Q: An exposed leucine on the target, Hdr-like menaquinol oxidoreductase iron-sulfur subunit 1 from Methanomicrobia, lies where the opening loop, first helix and third helix of an 80-residue minibinder converge.

The target sequence is: MVDDGDAARVSLRGFDELEIYVDLWRCIFCHACEVACERVHGSSRISVEAVKDWASVPVSCHHCEAAPCALVCPSGALTQEEAEVAFEAGKCTRCGLCIIACPFGAVDLDPAAMVQKCDLCPEREVPPCILTCPTEALVFGDRFEATEELRKRAASRIAQSYAASVGRERA

The starting binder is: QLVTRKQYREVMRKVKERAREIMKETGSDNEYEALYLARVEVLKELEELSEEDPDSEYIQEMKEMFELYVEKLEEYLAQQ

Backbone model:
Amino acid sequence: MVDDGDAARVSLRGFDELEIYVDLWRCIFCHACEVACERVHGSSRISVEAVKDWASVPVSCHHCEAAPCALVCPSGALTQEEAEVAFEAGKCTRCGLCIIACPFGAVDLDPAAMVQKCDLCPEREVPPCILTCPTEALVFGDRFEATEELRKRAASRIAQSYAASVGRERA
Amino acid sequence: QLVTRKQYREVMRKVKERAREIMKETGSDNEYEALYLARVEVLKELEELSEEDPDSEYIQEMKEMFELYVEKLEEYLAQQ
């Protein structure tokens, strides 16, 4: 690569790409993200799942760097691209391997039994699930922005819990 | 045409700042109620802006998504 005097741009996959991150502590199981996604796409590509009766988790495609769904796809309908895992419906043989292979359960079937997953809404700057989320449980940004935000939230929760247990009662 | 990342960040900064003010003013620790109230205020502003610029796709998208937010959070708060 020719060095032209600017800082060399080495884009590590996922570090400067926009993704949807989930703050489990803020999700209230309201399903607004599903409704918003369905309104835009005709079917929802995000699913809010209840876990052990005490957590709710919005699940959508993470656009993994070494995506198991793309690795197992026999027809090349799912492919690893630089910024995303792309899906080409015309090549899909409907074999279902991608659904099994996804460690997040983020690949599903739409009502027409076609494979679907979140594509991060490429025709939009902000996904509708982000715009509508009532508690900001869904965070849209690159990994630096999202990690910083989620870390600040975690620190705040820890500080509040500690203050409640030891500090406020002594006043 | 639609909401940009910059527009979204500005709106959400306003919502969060307003929610913090509401919590201070009421003495309440209920962050979700404060976020609800802040977004209701922002939705009212969007409705006013929509009357001034009815063809703005940004305003219409924000309004639609905040209406959904308000509906769902009202349902959640009613079940507390």

How are its mutants judged?

A: Each is compared with the parent sequence, the best design so far. All structures and outcomes are inferred from computational predictions of the interface, and none is measured.

Q: The binder's Y76, on helix 3, rests against the target's I28. What does Y76F do?

A: It is predicted to be neutral, so the parent sequence stays. F76 still meets I28, which suggests that the ring makes this contact with little help from the hydroxyl.

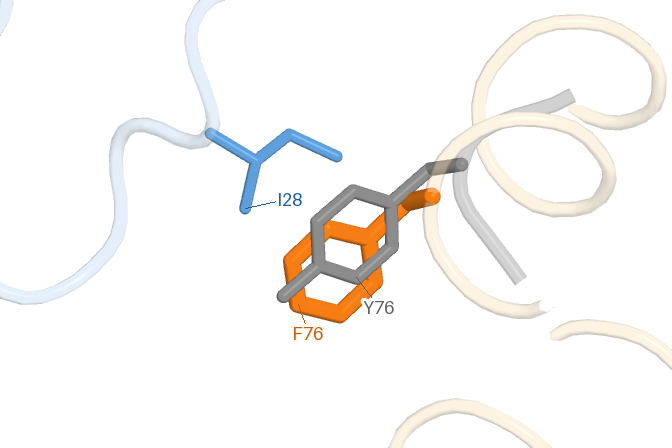
Y76F beside the target's I28, with the old side chain in gray, the new one in orange and the target's residues in blue. Each close-up shows one of several predicted models, with close polar atoms joined by dashes; the text follows the consensus of the predictions, so the two can differ.

Q: In the binder's opening loop, L2 lies against the target's R124. How does L2F fare?

A: It performs about equally in silico and is not kept. F2 also lies against R124, and apparently either nonpolar side chain can cover that part of the arginine.

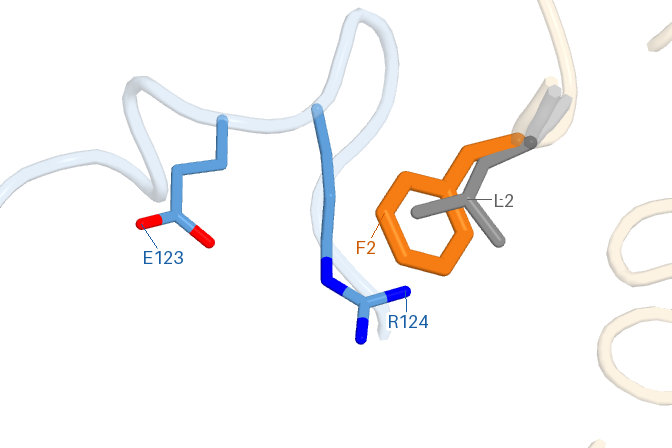
L2F with the target's E123 and R124.

Q: E64, on binder helix 3, forms a salt bridge with the target's R39. What about E64D?

A: This mutant is predicted to bind better and becomes the parent sequence. Aspartate keeps the negative charge but is one carbon shorter, and D64 only grazes that arginine. The contacts do not explain the gain.

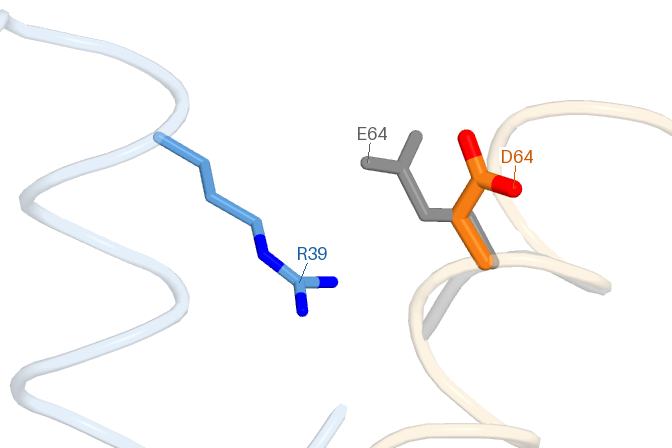
E64D with the target's R39.

Q: Back at the binder's Y76, whose ring meets the target's I28, what happens with Y76V?

A: The score is essentially unchanged, and tyrosine stays. V76 touches the target's C30 instead. Elsewhere, the binder's E31 loses its salt bridge to the target's R26, and the binder's Y32 leaves I28. This edge of the interface seems able to rearrange at little cost.

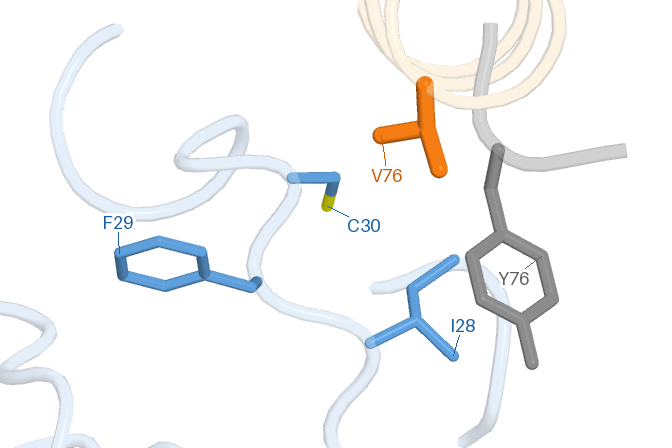
Y76V with the target's I28, F29 and C30.

Q: M65, on binder helix 3, sits among the target's A36, P128, L131 and T132, with a backbone hydrogen bond to T132. What is the effect of M65I?

A: It is predicted to be deleterious and is dropped. I65 touches L131 and T132 but loses A36, P128 and the hydrogen bond. The binder's E31 also parts from the target's R26, and its E61 from L131. Isoleucine, shorter and branched near the backbone, probably cannot reach across this largely nonpolar patch.

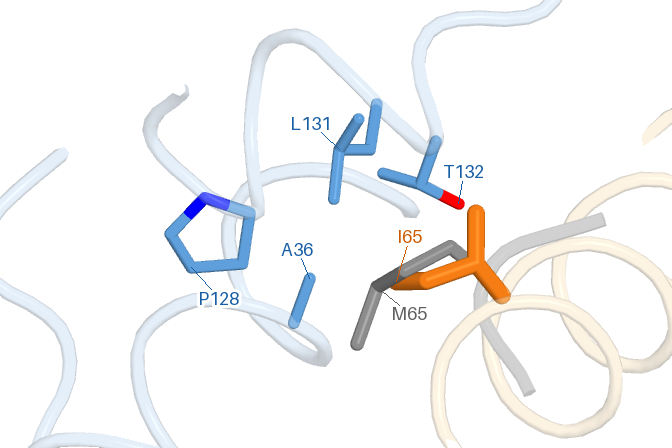
M65I with the target's A36, P128, L131 and T132.

Q: In the parent sequence, R9 on helix 1 makes a salt bridge with the target's E145. How does R9H compare?

A: The two are about level by the score, so arginine remains. H9 has no lasting contact with the target, implying that this bridge adds little, perhaps because the binder's R5 can also pair with E145.

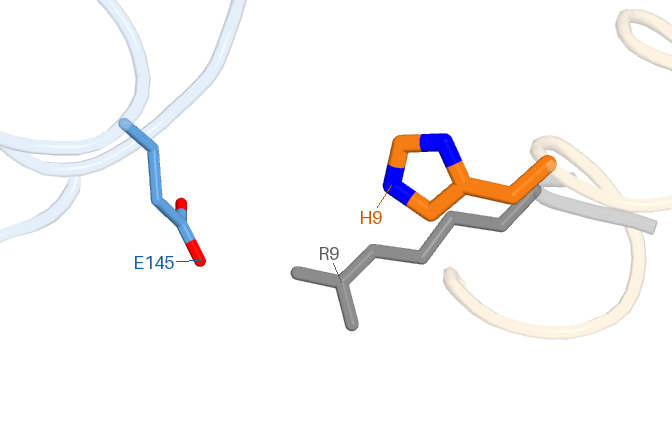
R9H with the target's E145.

Q: What about M65Y, again replacing the binder methionine that contacts the target's A36, P128, L131 and T132?

A: It outperforms the parent sequence in silico and is carried forward, giving E64D+M65Y. Y65 preserves those contacts and the backbone hydrogen bond to T132. Tyrosine plausibly supplies the reach that isoleucine lacks, with a broader, more rigid surface than methionine.

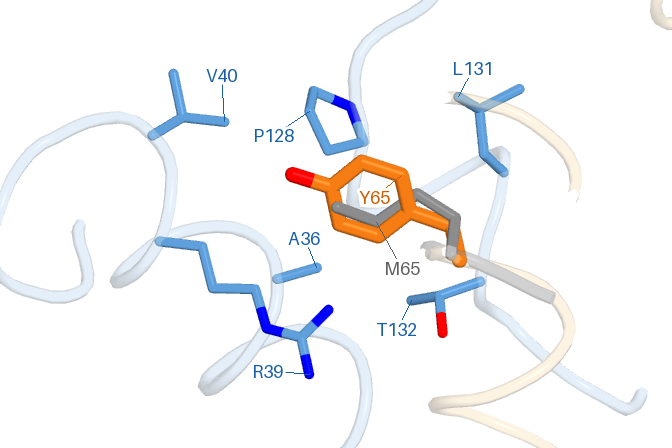
M65Y with the target's A36, R39, V40, P128, L131 and T132.

Q: One turn along, the binder's L68 now nestles against V35, A36, R39 and T132 of the target. What does L68F do?

A: The mutant is predicted to bind worse, so leucine is retained. F68 touches the target's A32 and V35, giving up A36, R39 and T132. The likely problem is shape, since a flat ring may not settle between these helices as leucine does.

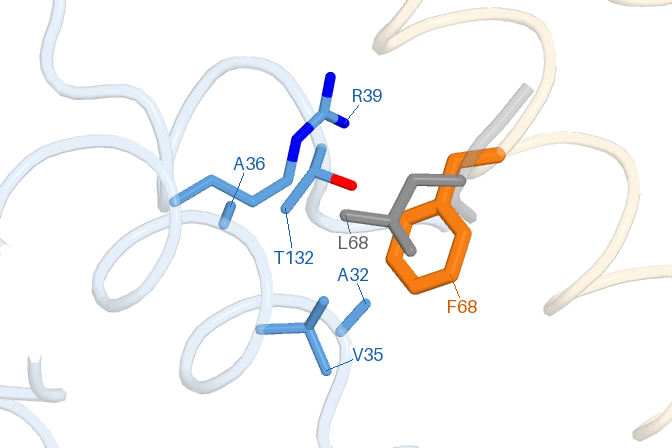
L68F with the target's A32, V35, A36, R39 and T132.

Q: On binder helix 2, Y32 contacts the target's I28 and T135. What follows from Y32S?

A: The prediction is neutral, and the mutation is not adopted. S32 keeps only T135, but the binder's L35 now reaches the target's R26 and T135, and its Y36 reaches the target's P134. These neighbors may compensate for the missing ring.

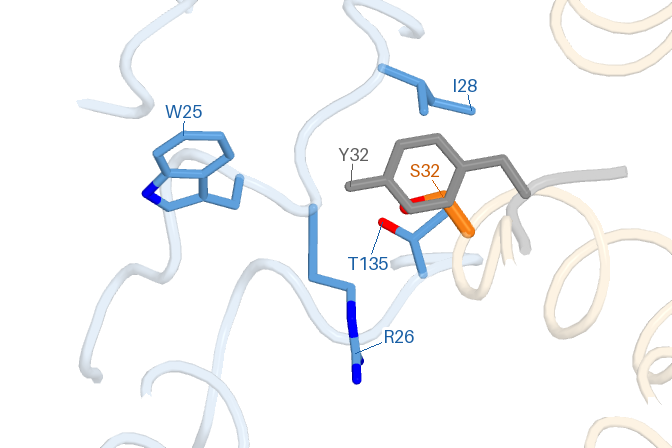
Y32S with the target's W25, R26, I28 and T135.

Q: Y76W enlarges the binder ring that leans on the target's I28. How does it perform?

A: It is inferior by the score and is set aside. W76 still touches I28 and even adds a hydrogen bond to its backbone, so the contacts alone do not account for the decline. Since phenylalanine and valine are tolerated, excess bulk is a possible cause.

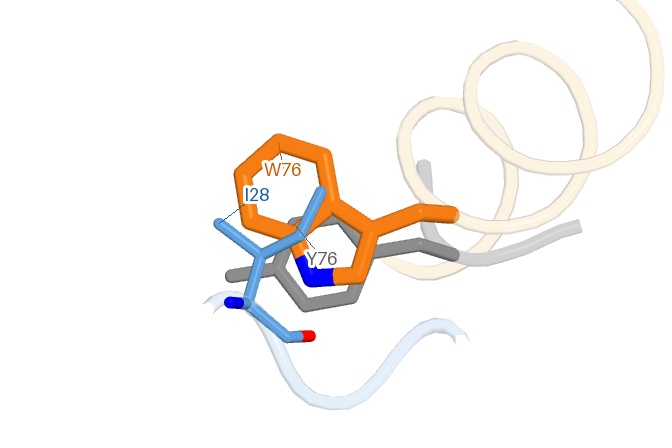
Y76W with the target's I28.

Q: T4, in the binder's opening loop, sits against the target's E125. What is predicted for T4Y?

A: It is predicted to bind far worse, and threonine stays. Y4 finds no stable partner, and the binder's L2, V3 and R5 lose the target's R124, L131 and L18, respectively. The binder's Y8 now meets E125, with a backbone hydrogen bond, while its E31 comes near the target's similarly charged E136. The large ring probably dislodges the loop and shifts the binder's pose.

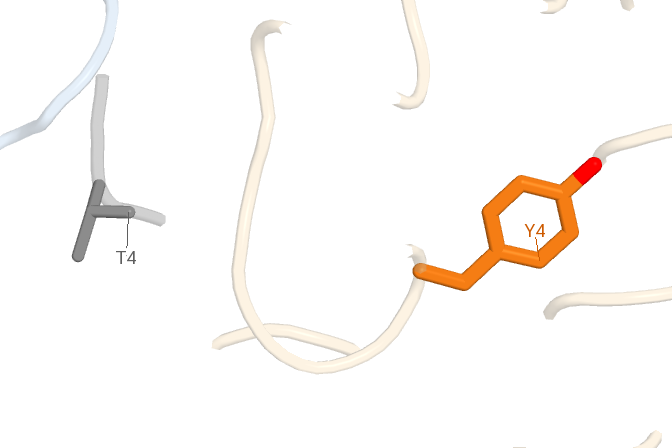
T4Y, with the old binder superimposed on the new pose and no target residue near enough to draw.

Q: Returning to the binder's Y32, next to the target's I28 and T135, what does Y32A give?

A: It underperforms in silico and is discarded. Like serine, the alanine keeps only T135, but this time the neighbors gain no contacts. Removing the ring may be tolerable only when the rest of helix 2 makes up for it.

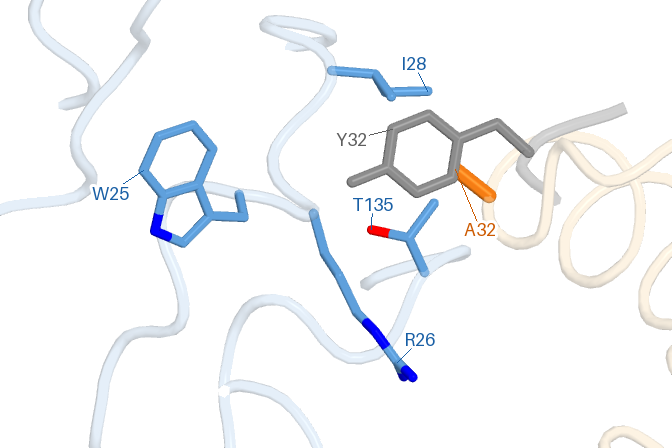
Y32A with the target's W25, R26, I28 and T135.

Q: M12, on binder helix 1, lies along the target's E136. What about M12H?

A: That mutation is predicted to be deleterious, leaving the parent sequence in place. H12 keeps the contact and adds a hydrogen bond to E136. On binder helix 3, Y69 now touches the target's L131 and hydrogen-bonds to its backbone, but E61 loses L131 and Y65 loses its backbone bond to the target's T132. That disturbance may outweigh the new bonds.

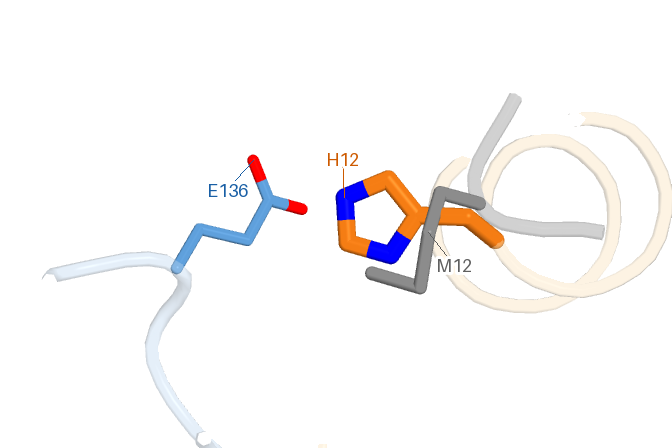
M12H with the target's E136.

Q: In the parent sequence, Y69 on helix 3 touches the target's T132 and P134, with a backbone hydrogen bond to T132. How does Y69N compare?

A: It is superior by the score and joins the parent sequence. N69 contacts the same residues without that hydrogen bond, and the binder's Y32 gains one to the backbone of the target's R26. A smaller side chain here may let helix 2 seat more closely.

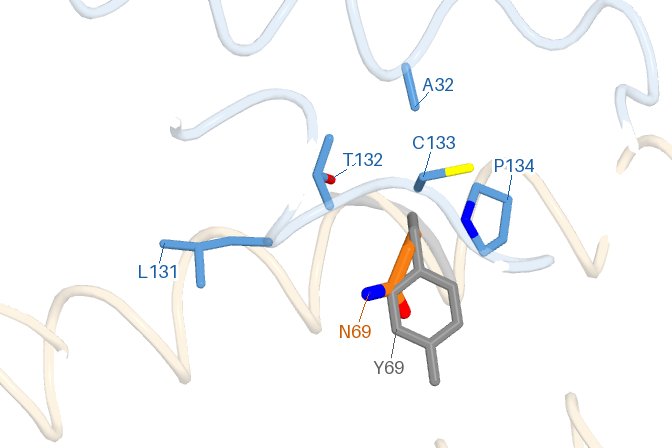
Y69N with the target's A32, L131, T132, C133 and P134.

Q: With N69 in place, the binder's Y76 still meets the target's I28. What does Y76F do in this background?

A: It is again predicted to be neutral and is not kept. F76 stays against I28, while the salt bridge between the binder's R9 and the target's E145 disappears. Both the hydroxyl and that bridge appear dispensable.

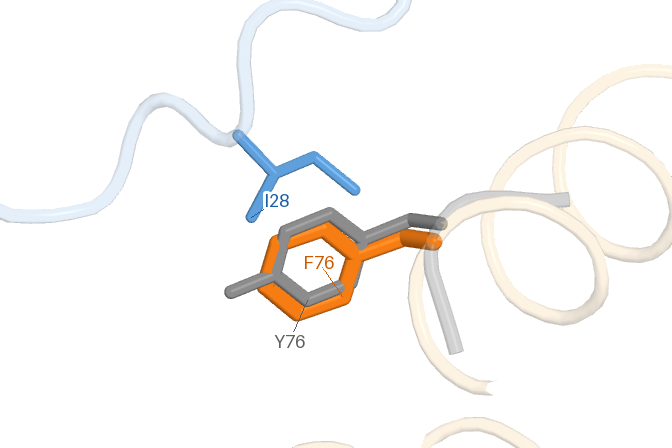
Y76F with the target's I28.

Q: Which design is best overall?

A: E64D+M65Y+Y69N is predicted to bind far better than the starting binder, and its interface is modelled with confidence.

Its sequence is: QLVTRKQYREVMRKVKERAREIMKETGSDNEYEALYLARVEVLKELEELSEEDPDSEYIQEMKDYFELNVEKLEEYLAQQ

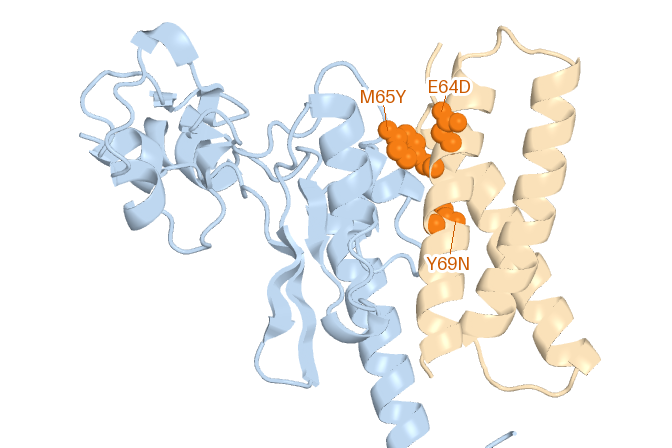
The whole final complex, with the target in pale blue, the binder in pale orange and the side chains changed by E64D+M65Y+Y69N as orange spheres.

Q: What does this target want from a binder?

A: The predictions favor a helix 3 that fits closely around the target's A36, L131, T132 and P134. On the binder, that means a long aromatic side chain, tyrosine, at 65, leucine at 68, and the compact polar residues aspartate at 64 and asparagine at 69. They also favor keeping a small threonine at 4, methionine at 12 and tyrosine at 32, although serine is tolerated there. Around this core, the binder's R5, K16, E31 and E61 pair with the target's E145, E136, R26 and R124, respectively, though no mutation tests them directly.

Binder positions 2, 9 and 76 allow some variation. The predictions argue most strongly against a bulky ring at 4, and also against isoleucine at 65, phenylalanine at 68, tryptophan at 76, alanine at 32 and histidine at 12. On this surface, side chains of the right size and shape appear to matter more than added hydrogen bonds.